Target, the ATP-dependent Clp protease adapter protein ClpS from Nostocales (possibly a single domain of it): MSVETIEKRSTSRQLAPRYRVLLHNDDYNSMEYVVKVLMTTVTSITQPQAVSIMMEAHHNGLALVISCAQEHAEFYCETLTNHGLISTIEPDE

Starting nanobody (VHH): EVQLVESGGGLVQTGDSLRLSCAASGSLSGVIFMAWFRQAPGKQRELVARVFSDGRINYADFAKVRFTISRDTAKQTVYLQMSSLRPEDTAVYYCAVVRPHRAYWGQGTQVTVSS

Co-folded model of the target and the binder:
């Protein structure tokens, strides 16, 4: 049994709740603007990832941006909303 | 707080019609849109139709011809009239109310279309 297996077991028992940050499709903003706002708000995502998120929102009406700790999720959601996008958060379970 | 109750789902045959209803309780102040989403087993949740507070309506491509969303503002109720149902429409249908920062979801109503 590897050390990783033991750490996984201990870590999963005590992980803090995660939240999903969602992006809803909108009619007002260009695809280029949406990609720009995603990348400047969630600096850990790449341009291909931001394009993929934007396209999923366009196709499905809703896309997952990122799953993270609640404080980060609230910040990302507020920032996306302040830039004119439609964003919501919800518990990851 | 907003609570949503869906009804009208069931088991039907290909070609049948169904009307889904979603009644909202609580204040709808600040709502951007109300919507129907669906989720089939093994698939991601997808928008079916939505109606914005200003009355503007969007449909997914698959729903554009066969489904109609409507709203009774006085009853705080949104409807989805589904016609010419196909087996691929089988899913749990969820009502949603979307505000800045937060969405409220119903528990879902199952629609099953047999061939």
């Amino acid at each position: 049994m590897s050390v990783e297996t033991i750490e996984k077991r201990s870590t999963s028992r005590q992980l803090a709740p995660r939240y999903r940050v969602l992006l809803h499709n909108d009619d007002y903003n260009s695809m280029e603007y949406v990609v720009k706002v995603l990348m400047t708000t969630v600096t850990s995502i790449t341009q291909p990832q931001a394009v993929s998120i934007m396209m999923e929102a366009h196709h499905n009406g809703l896309a997952l941006v990122i799953s993270c700790a609640q404080e980060h999720a609230e910040f990302y959601c507020e920032t996306l909303t302040n830039h004119g996008l439609i964003s919501t958060i919800e518990p990851d379970e | 707080e907003v609570q949503l109750v869906e009804s009208g789902g069931g088991l039907v045959q290909t070609g049948d019609s169904l009307r889904l209803s979603c009644a909202a309780s609580g204040s709808l102040s600040g709502v951007i849109f109300m919507a129907w989403f669906r989720q089939a087993p093994g698939k991601q949740r997808e928008l079916v139709a939505r109606v914005f507070s200003d009355g503007r309506i969007n449909y997914a491509d698959f729903a554009k011809v066969r489904f109609t969303i409507s709203r009774d503002t006085a009853k705080q109720t949104v409807y989805l009239q589904m016609s010419s149902l196909r087996p691929e429409d089988t899913a749990v249908y969820y009502c949603a109310v979307v505000r800045p920062h937060r969405a409220y979801w119903g528990q879902g109503t199952q629609v099953t279309v047999s061939s």

Residues were numbered sequentially along each chain, without an antibody numbering scheme. The site on ClpS comprised the strand residues His24, Leu62 and Ile86 through Glu90, the helical residues Glu56, Asn60, Cys77, Glu78 and Thr81, and the loop residues Asn25, Asp26, Asp27 and Gly61. All structures and statements about binding here came from computation, and none was measured experimentally.

In the starting model, the nanobody's CDR3 ran alongside the target strand bearing Ser87 and Ile89, while CDR1 lay against target His24 and Ile86. CDR2 reached the target loop around Asp27, and framework residues met target Asn60, Gly61, Leu62 and Glu90. Each design carried one new mutation and was compared with the parent sequence, meaning the best sequence found up to that point.

## Design 1: F33V

The CDR1 mutation F33V was predicted to bind more weakly than the parent sequence. Binder Phe33 had rested against target His24 and Ile86, whereas valine only grazed Ile86. Elsewhere, binder Arg50 settled against target Asn25 and binder Asp54 gained a hydrogen bond to target Tyr28, but these did not compensate. Valine is hydrophobic but short, and probably could not cover the surface that the ring had covered.

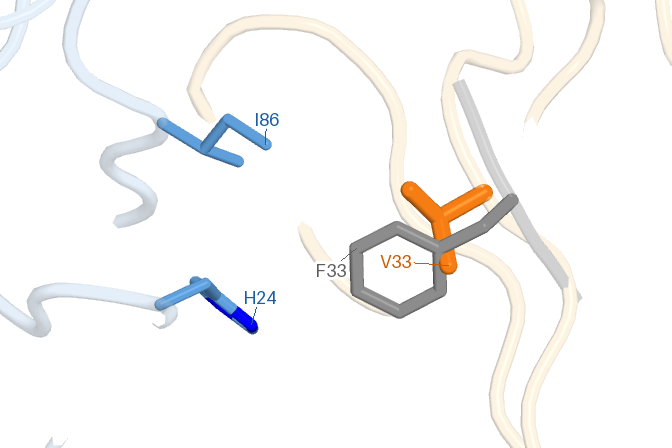
F33V near target His24 and Ile86, with the old side chain in gray, the new one in orange and target residues in blue. The close-ups each come from a single predicted structure, whose polar contacts are dashed; the description keeps to bonds found in a majority of the models.

## Design 2: H101G

With H101G in CDR3, predicted binding was essentially unchanged, and the parent sequence was kept. Glycine gave up the contacts that binder His101 had made with the target helix at Cys77, Glu78 and Thr81, but preserved the backbone hydrogen bonds to target Ser87 and Ile89. Such bonds need no side chain, and they may have been enough to hold the loop in this sequence.

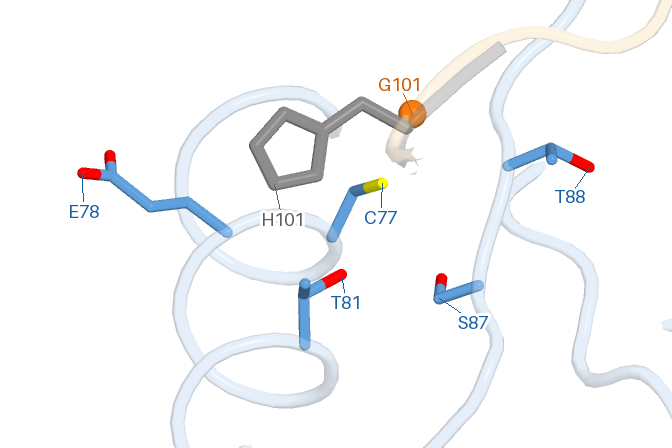
H101G with target Cys77, Glu78, Thr81, Ser87 and Thr88.

## Design 3: R50S

R50S, in CDR2, was expected to give a much weaker binder. Binder Arg50 had donated a hydrogen bond to the backbone of target Asn25, and with serine the complex could no longer be modelled reliably. Serine is probably too short to reach that backbone, and it lacks the positive charge that would complement the neighboring target Asp26 and Asp27.

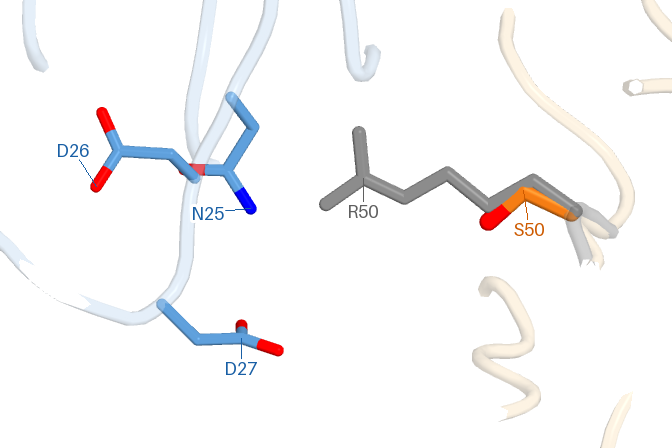
R50S overlaid on the parent pose, with target Asn25, Asp26 and Asp27.

## Design 4: F33H

Placing histidine in CDR1 through F33H gave a design predicted to bind more weakly. Binder His33 kept no consistent contact with the target, so the packing of phenylalanine against target His24 and Ile86 was lost. Histidine is aromatic, but smaller and more polar. Together with the valine result, this suggested that the position needed both size and hydrophobicity.

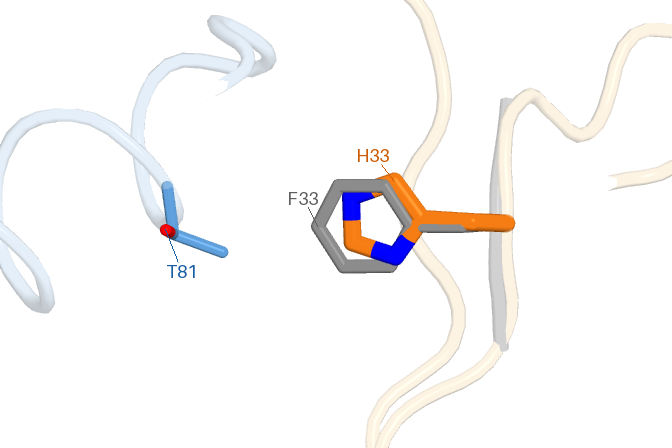
F33H near target Thr81, with the parent binder overlaid on the new pose.

## Design 5: N58K

The CDR2 mutation N58K made no appreciable difference to predicted binding and was not adopted. Binder Asn58 had been in marginal contact with target Asp27, while lysine lay against that residue and formed a salt bridge with it. A charge pair must repay the cost of shedding water and ordering a flexible side chain, which may be why the new contact brought no net gain.

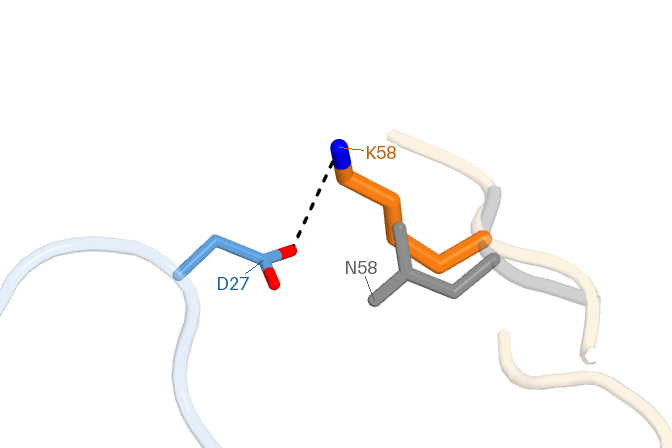
N58K beside target Asp27.

## Design 6: P100T

P100T, in CDR3, was predicted to bind more tightly and became the parent sequence. Binder Pro100 had brushed target Ser87, and threonine instead brushed target Thr81. Next door, binder His101 lost its backbone hydrogen bond to target Ser87 while retaining the one to Ile89. These contacts did not account for the gain. One possibility was that removing proline's backbone constraint let the loop sit more favorably against the target.

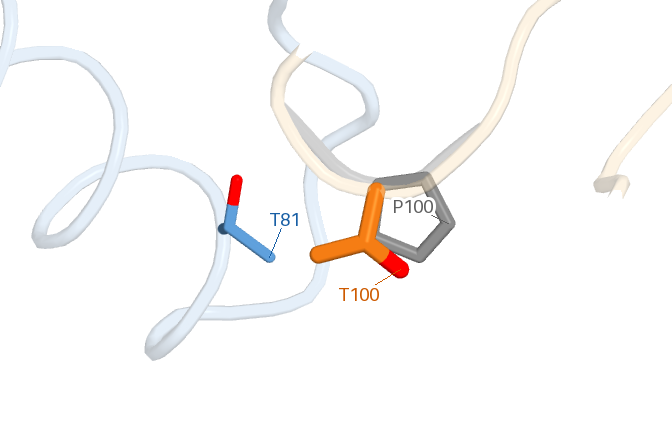
P100T near target Thr81.

## Design 7: H101G

Introduced into the Thr100 parent sequence, H101G was expected to yield a far weaker binder. Binder His101 had lain against target Cys77, Glu78 and Thr81, with a backbone hydrogen bond to Ile89, and the glycine variant had no dependable binding mode.

The same mutation had been neutral next to binder Pro100. Without the rigid proline and the backbone bond to target Ser87, the loop may have depended more on the histidine side chain as an anchor. Tolerance of a mutation in one background thus did not carry over to another.

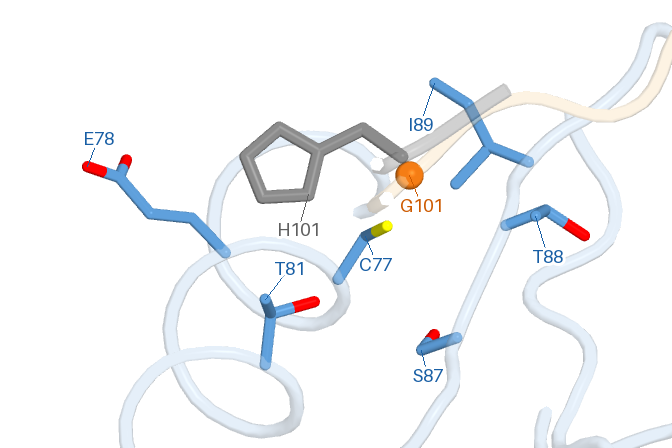
H101G overlaid on the parent pose, with target Cys77, Glu78, Thr81 and Ser87 through Ile89.

## Design 8: N58E

The design carrying N58E in CDR2 was predicted to bind much more weakly. Binder Asn58 had sat just within reach of target Asp27, and after the mutation the nanobody could not be placed with confidence. Repulsion between glutamate and this acidic target loop was the likely cause, consistent with the earlier tolerance of lysine.

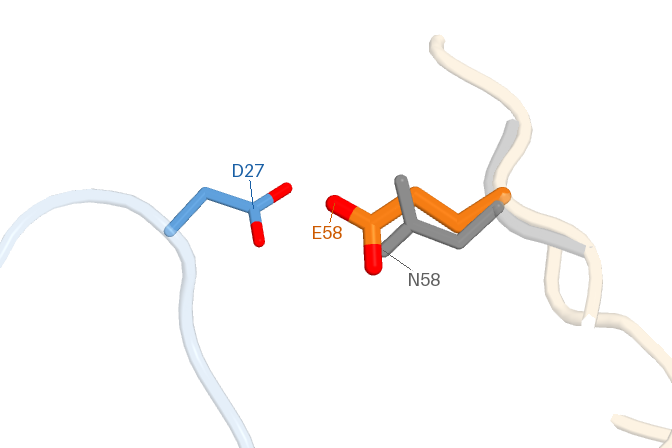
N58E overlaid on the parent pose, beside target Asp27.

## Design 9: G30N

G30N, in CDR1, was expected to make a stronger binder, and it was carried forward with P100T in the new parent sequence. Neither glycine nor asparagine at binder position 30 made persistent contact with ClpS, so direct interactions did not explain the result. Asparagine can adopt some of the unusual backbone angles open to glycine while being less flexible, and it might have steadied the loop bearing binder Ile32 and Phe33.

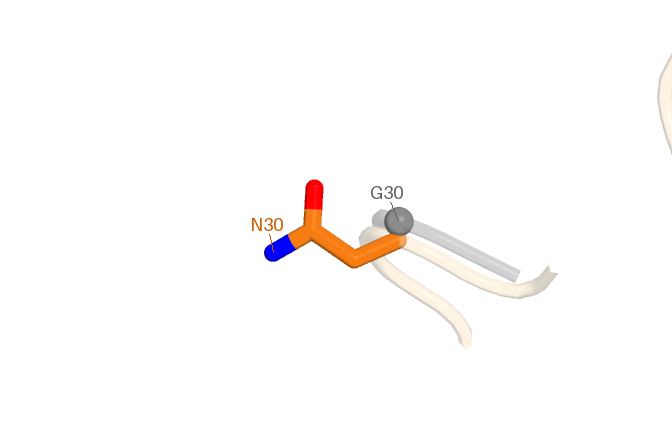
G30N, with no target residue close enough to be drawn.

## Design 10: R99N

The CDR3 mutation R99N produced a design predicted to bind far more weakly. Arginine and asparagine at binder position 99 both made only glancing contact with target Thr88. However, binder His101 lost a hydrogen bond to target Thr81 that was present in the current parent sequence. Arg99 may therefore have acted indirectly, by shaping the loop or by supplying positive charge near an acidic site.

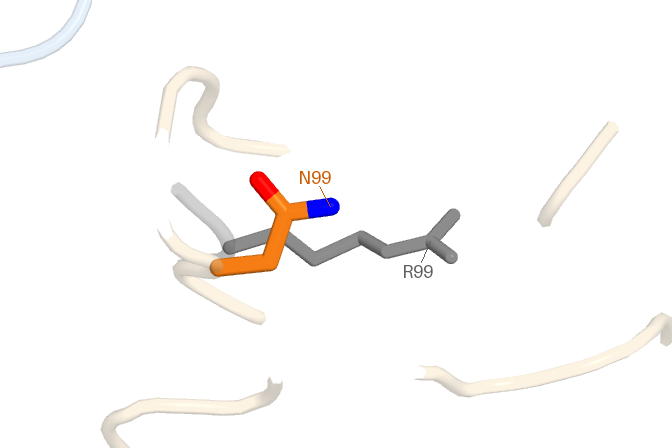
R99N, with no target residue within drawing distance.

## Design 11: N58F

A weaker binder was expected from N58F in CDR2. Phenylalanine pressed against target Asp27, which binder Asn58 had only skimmed, but the added contact was a poor chemical match. A nonpolar ring can screen a carboxylate from water without offering it a hydrogen bond. That would explain why phenylalanine fared worse than asparagine or lysine, both of which can donate one.

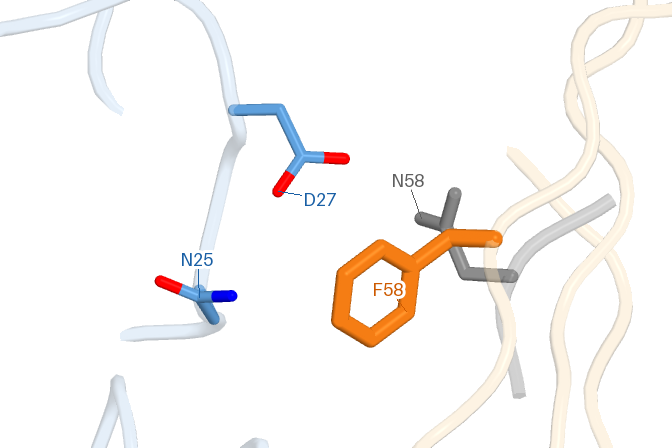
N58F with target Asn25 and Asp27.

## Design 12: R102D

Reversing a CDR3 charge with R102D gave a design predicted to bind much more weakly. Binder Arg102 had touched target Thr88 and Ile89 only lightly, yet the aspartate variant yielded no trustworthy model of the complex. The lost contacts seemed too small to explain this. An unfavorable charge near target acids such as Glu90, or a change in loop shape, could have been responsible.

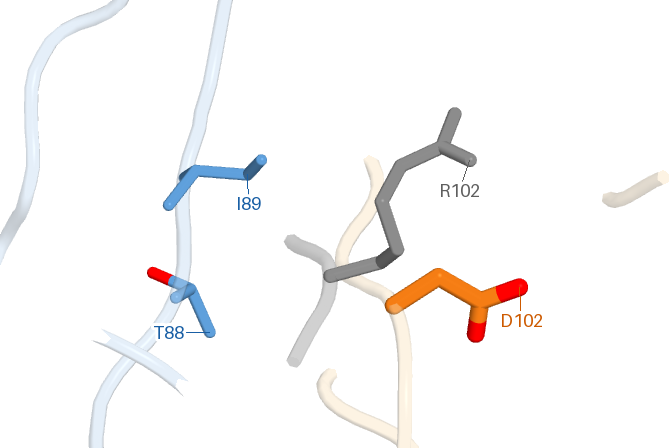
R102D overlaid on the parent pose, with target Thr88 and Ile89.

## Design 13: A103R

A103R, also in CDR3, was expected to be a far weaker binder. The methyl group of binder Ala103 had fitted against target Thr88, whereas the placement of the arginine variant was uncertain. Although target Glu90 offered an opposite charge nearby, the long side chain may have been too bulky for the space over the target's strands.

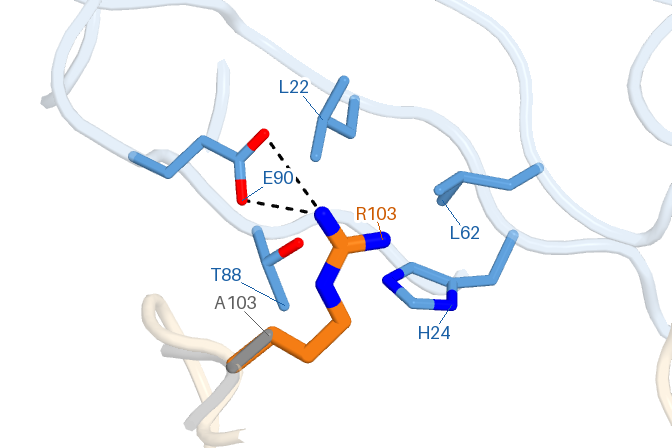
A103R with target Leu22, His24, Leu62, Thr88 and Glu90.

## Design 14: T100M

With T100M in CDR3, the nanobody was predicted to bind much more weakly. Methionine exchanged the faint contact of binder Thr100 with target Thr81 for an equally faint one with Ser87. At target Ile86, binder Ile32 lost its contact and binder Phe52 gained one, suggesting that the nanobody had shifted. Merely lacking proline was therefore insufficient at position 100, and threonine's compact, branched shape or its hydroxyl probably mattered too.

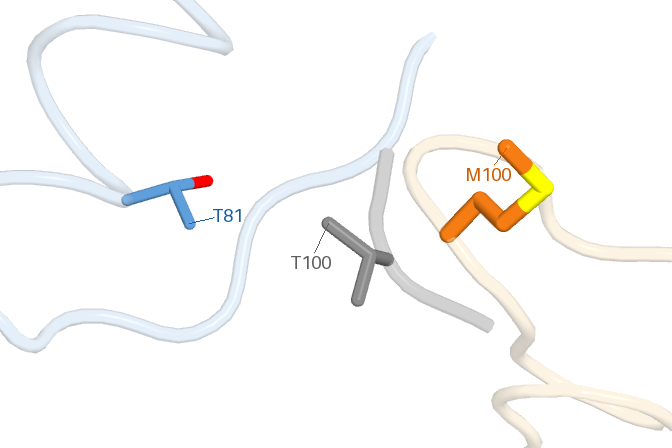
T100M near target Thr81.

## Design 15: A103P

A much weaker binder was expected when A103P was introduced into CDR3. Binder Ala103 had sat against target Thr88, and with proline no reliable bound arrangement emerged. Proline is fairly small, but it removes the backbone amide hydrogen and restricts the chain. It may have distorted the segment that lay along the target strand.

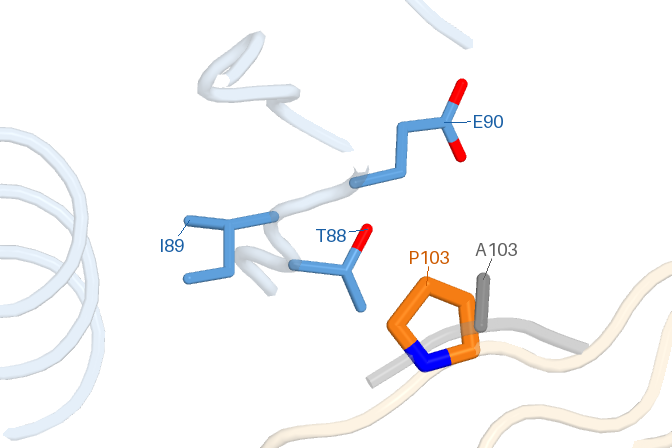
A103P overlaid on the parent pose, with target Thr88, Ile89 and Glu90.

## Design 16: H101R

The CDR3 mutation H101R was predicted to bind more weakly than the parent sequence. Arginine kept the contacts with target Cys77 and Glu78 and the backbone hydrogen bond to Ile89, and it restored the backbone bond to target Ser87. However, it lost both the packing and the hydrogen bond that binder His101 had made with target Thr81, and it formed no salt bridge with Glu78.

In sequences containing Thr100, arginine appeared to replace part of histidine's anchoring role, whereas glycine had no side chain with which to do so. The compact imidazole seemed the best fit to this helix.

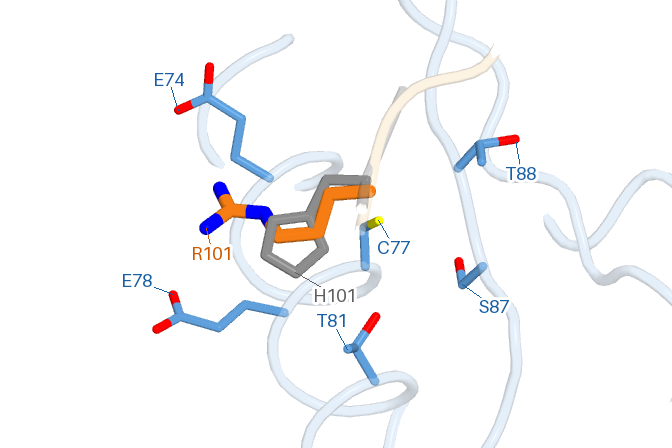
H101R with target Glu74, Cys77, Glu78, Thr81, Ser87 and Thr88.

## Design 17: A103D

A103D left predicted binding about where it had been, so this CDR3 mutation was not retained. Like binder Ala103, aspartate lay against target Thr88, and it added hydrogen bonds to target His24 and Thr88. Binder Val98 also gained contact with target His24. Against this, the new carboxylate sat close to the similarly charged target Glu90, and binder Trp105 lost its hydrogen bond to that glutamate. Gains and losses apparently cancelled. Unlike arginine or proline, aspartate combined a short side chain with an ordinary backbone, which may be why it was accommodated.

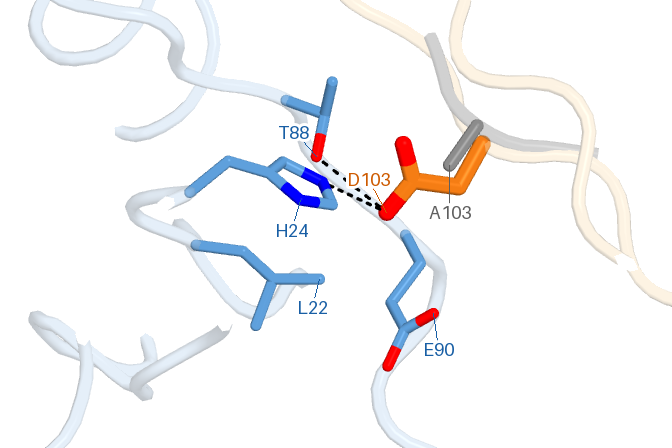
A103D with target Leu22, His24, Thr88 and Glu90.

## Design 18: T100P

T100P, which returned proline to CDR3 while keeping Asn30, was expected to give a weaker binder. The light contact at binder position 100 moved from target Thr81 back to Ser87. Binder His101 regained its backbone hydrogen bond to target Ser87, and binder Val98 met target His24, but His101 lost its contact with target Glu78 and its hydrogen bond to Thr81. This supported the inference that threonine helped position the histidine against the helix, and that this was worth more than the additional strand bond.

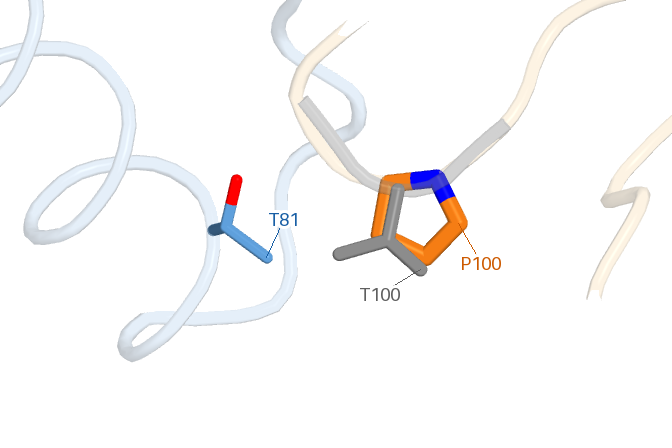
T100P near target Thr81.

## Final sequence and site preferences

The best sequence overall was that of design 9, which carried G30N and P100T. It was predicted to bind far more tightly than the starting nanobody, and its interface was modelled with confidence.

Final nanobody: EVQLVESGGGLVQTGDSLRLSCAASGSLSNVIFMAWFRQAPGKQRELVARVFSDGRINYADFAKVRFTISRDTAKQTVYLQMSSLRPEDTAVYYCAVVRTHRAYWGQGTQVTVSS

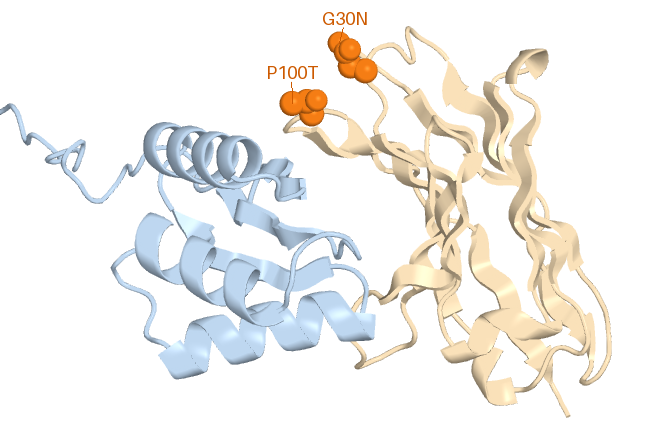
The whole final complex, with ClpS in pale blue, the nanobody in pale orange and the side chains changed by G30N and P100T as orange spheres.

In the final model, binder Phe37 and Trp105 lay against target Leu62, and Trp105 hydrogen-bonded to target Glu90. Binder Gln44, Glu46 and Leu47 engaged target Asn60, with Leu47 also resting on Gly61, while binder Ile32 covered target Ile86. None of these binder positions was mutated, so their individual contributions remained untested.

The predictions favored a binder with a large hydrophobic ring at position 33 to cover target His24 and Ile86, and a long, positive hydrogen-bond donor at position 50 to reach the backbone of target Asn25. In CDR3, they favored histidine at position 101, with its side chain against target Cys77, Glu78 and Thr81 and its backbone bonded to Ile89. Threonine at binder position 100, arginines at 99 and 102, and asparagine at 30 were also preferred, despite making little or no direct contact.

Near target Asp27, binder position 58 accepted asparagine or lysine, while an acidic side chain or a nonpolar ring was disfavored. Over target Thr88, binder position 103 accepted a short side chain such as alanine or aspartate. The predictions argued against arginine or proline at that position, methionine or proline at 100, aspartate at 102, and glycine or arginine at 101 once threonine preceded it.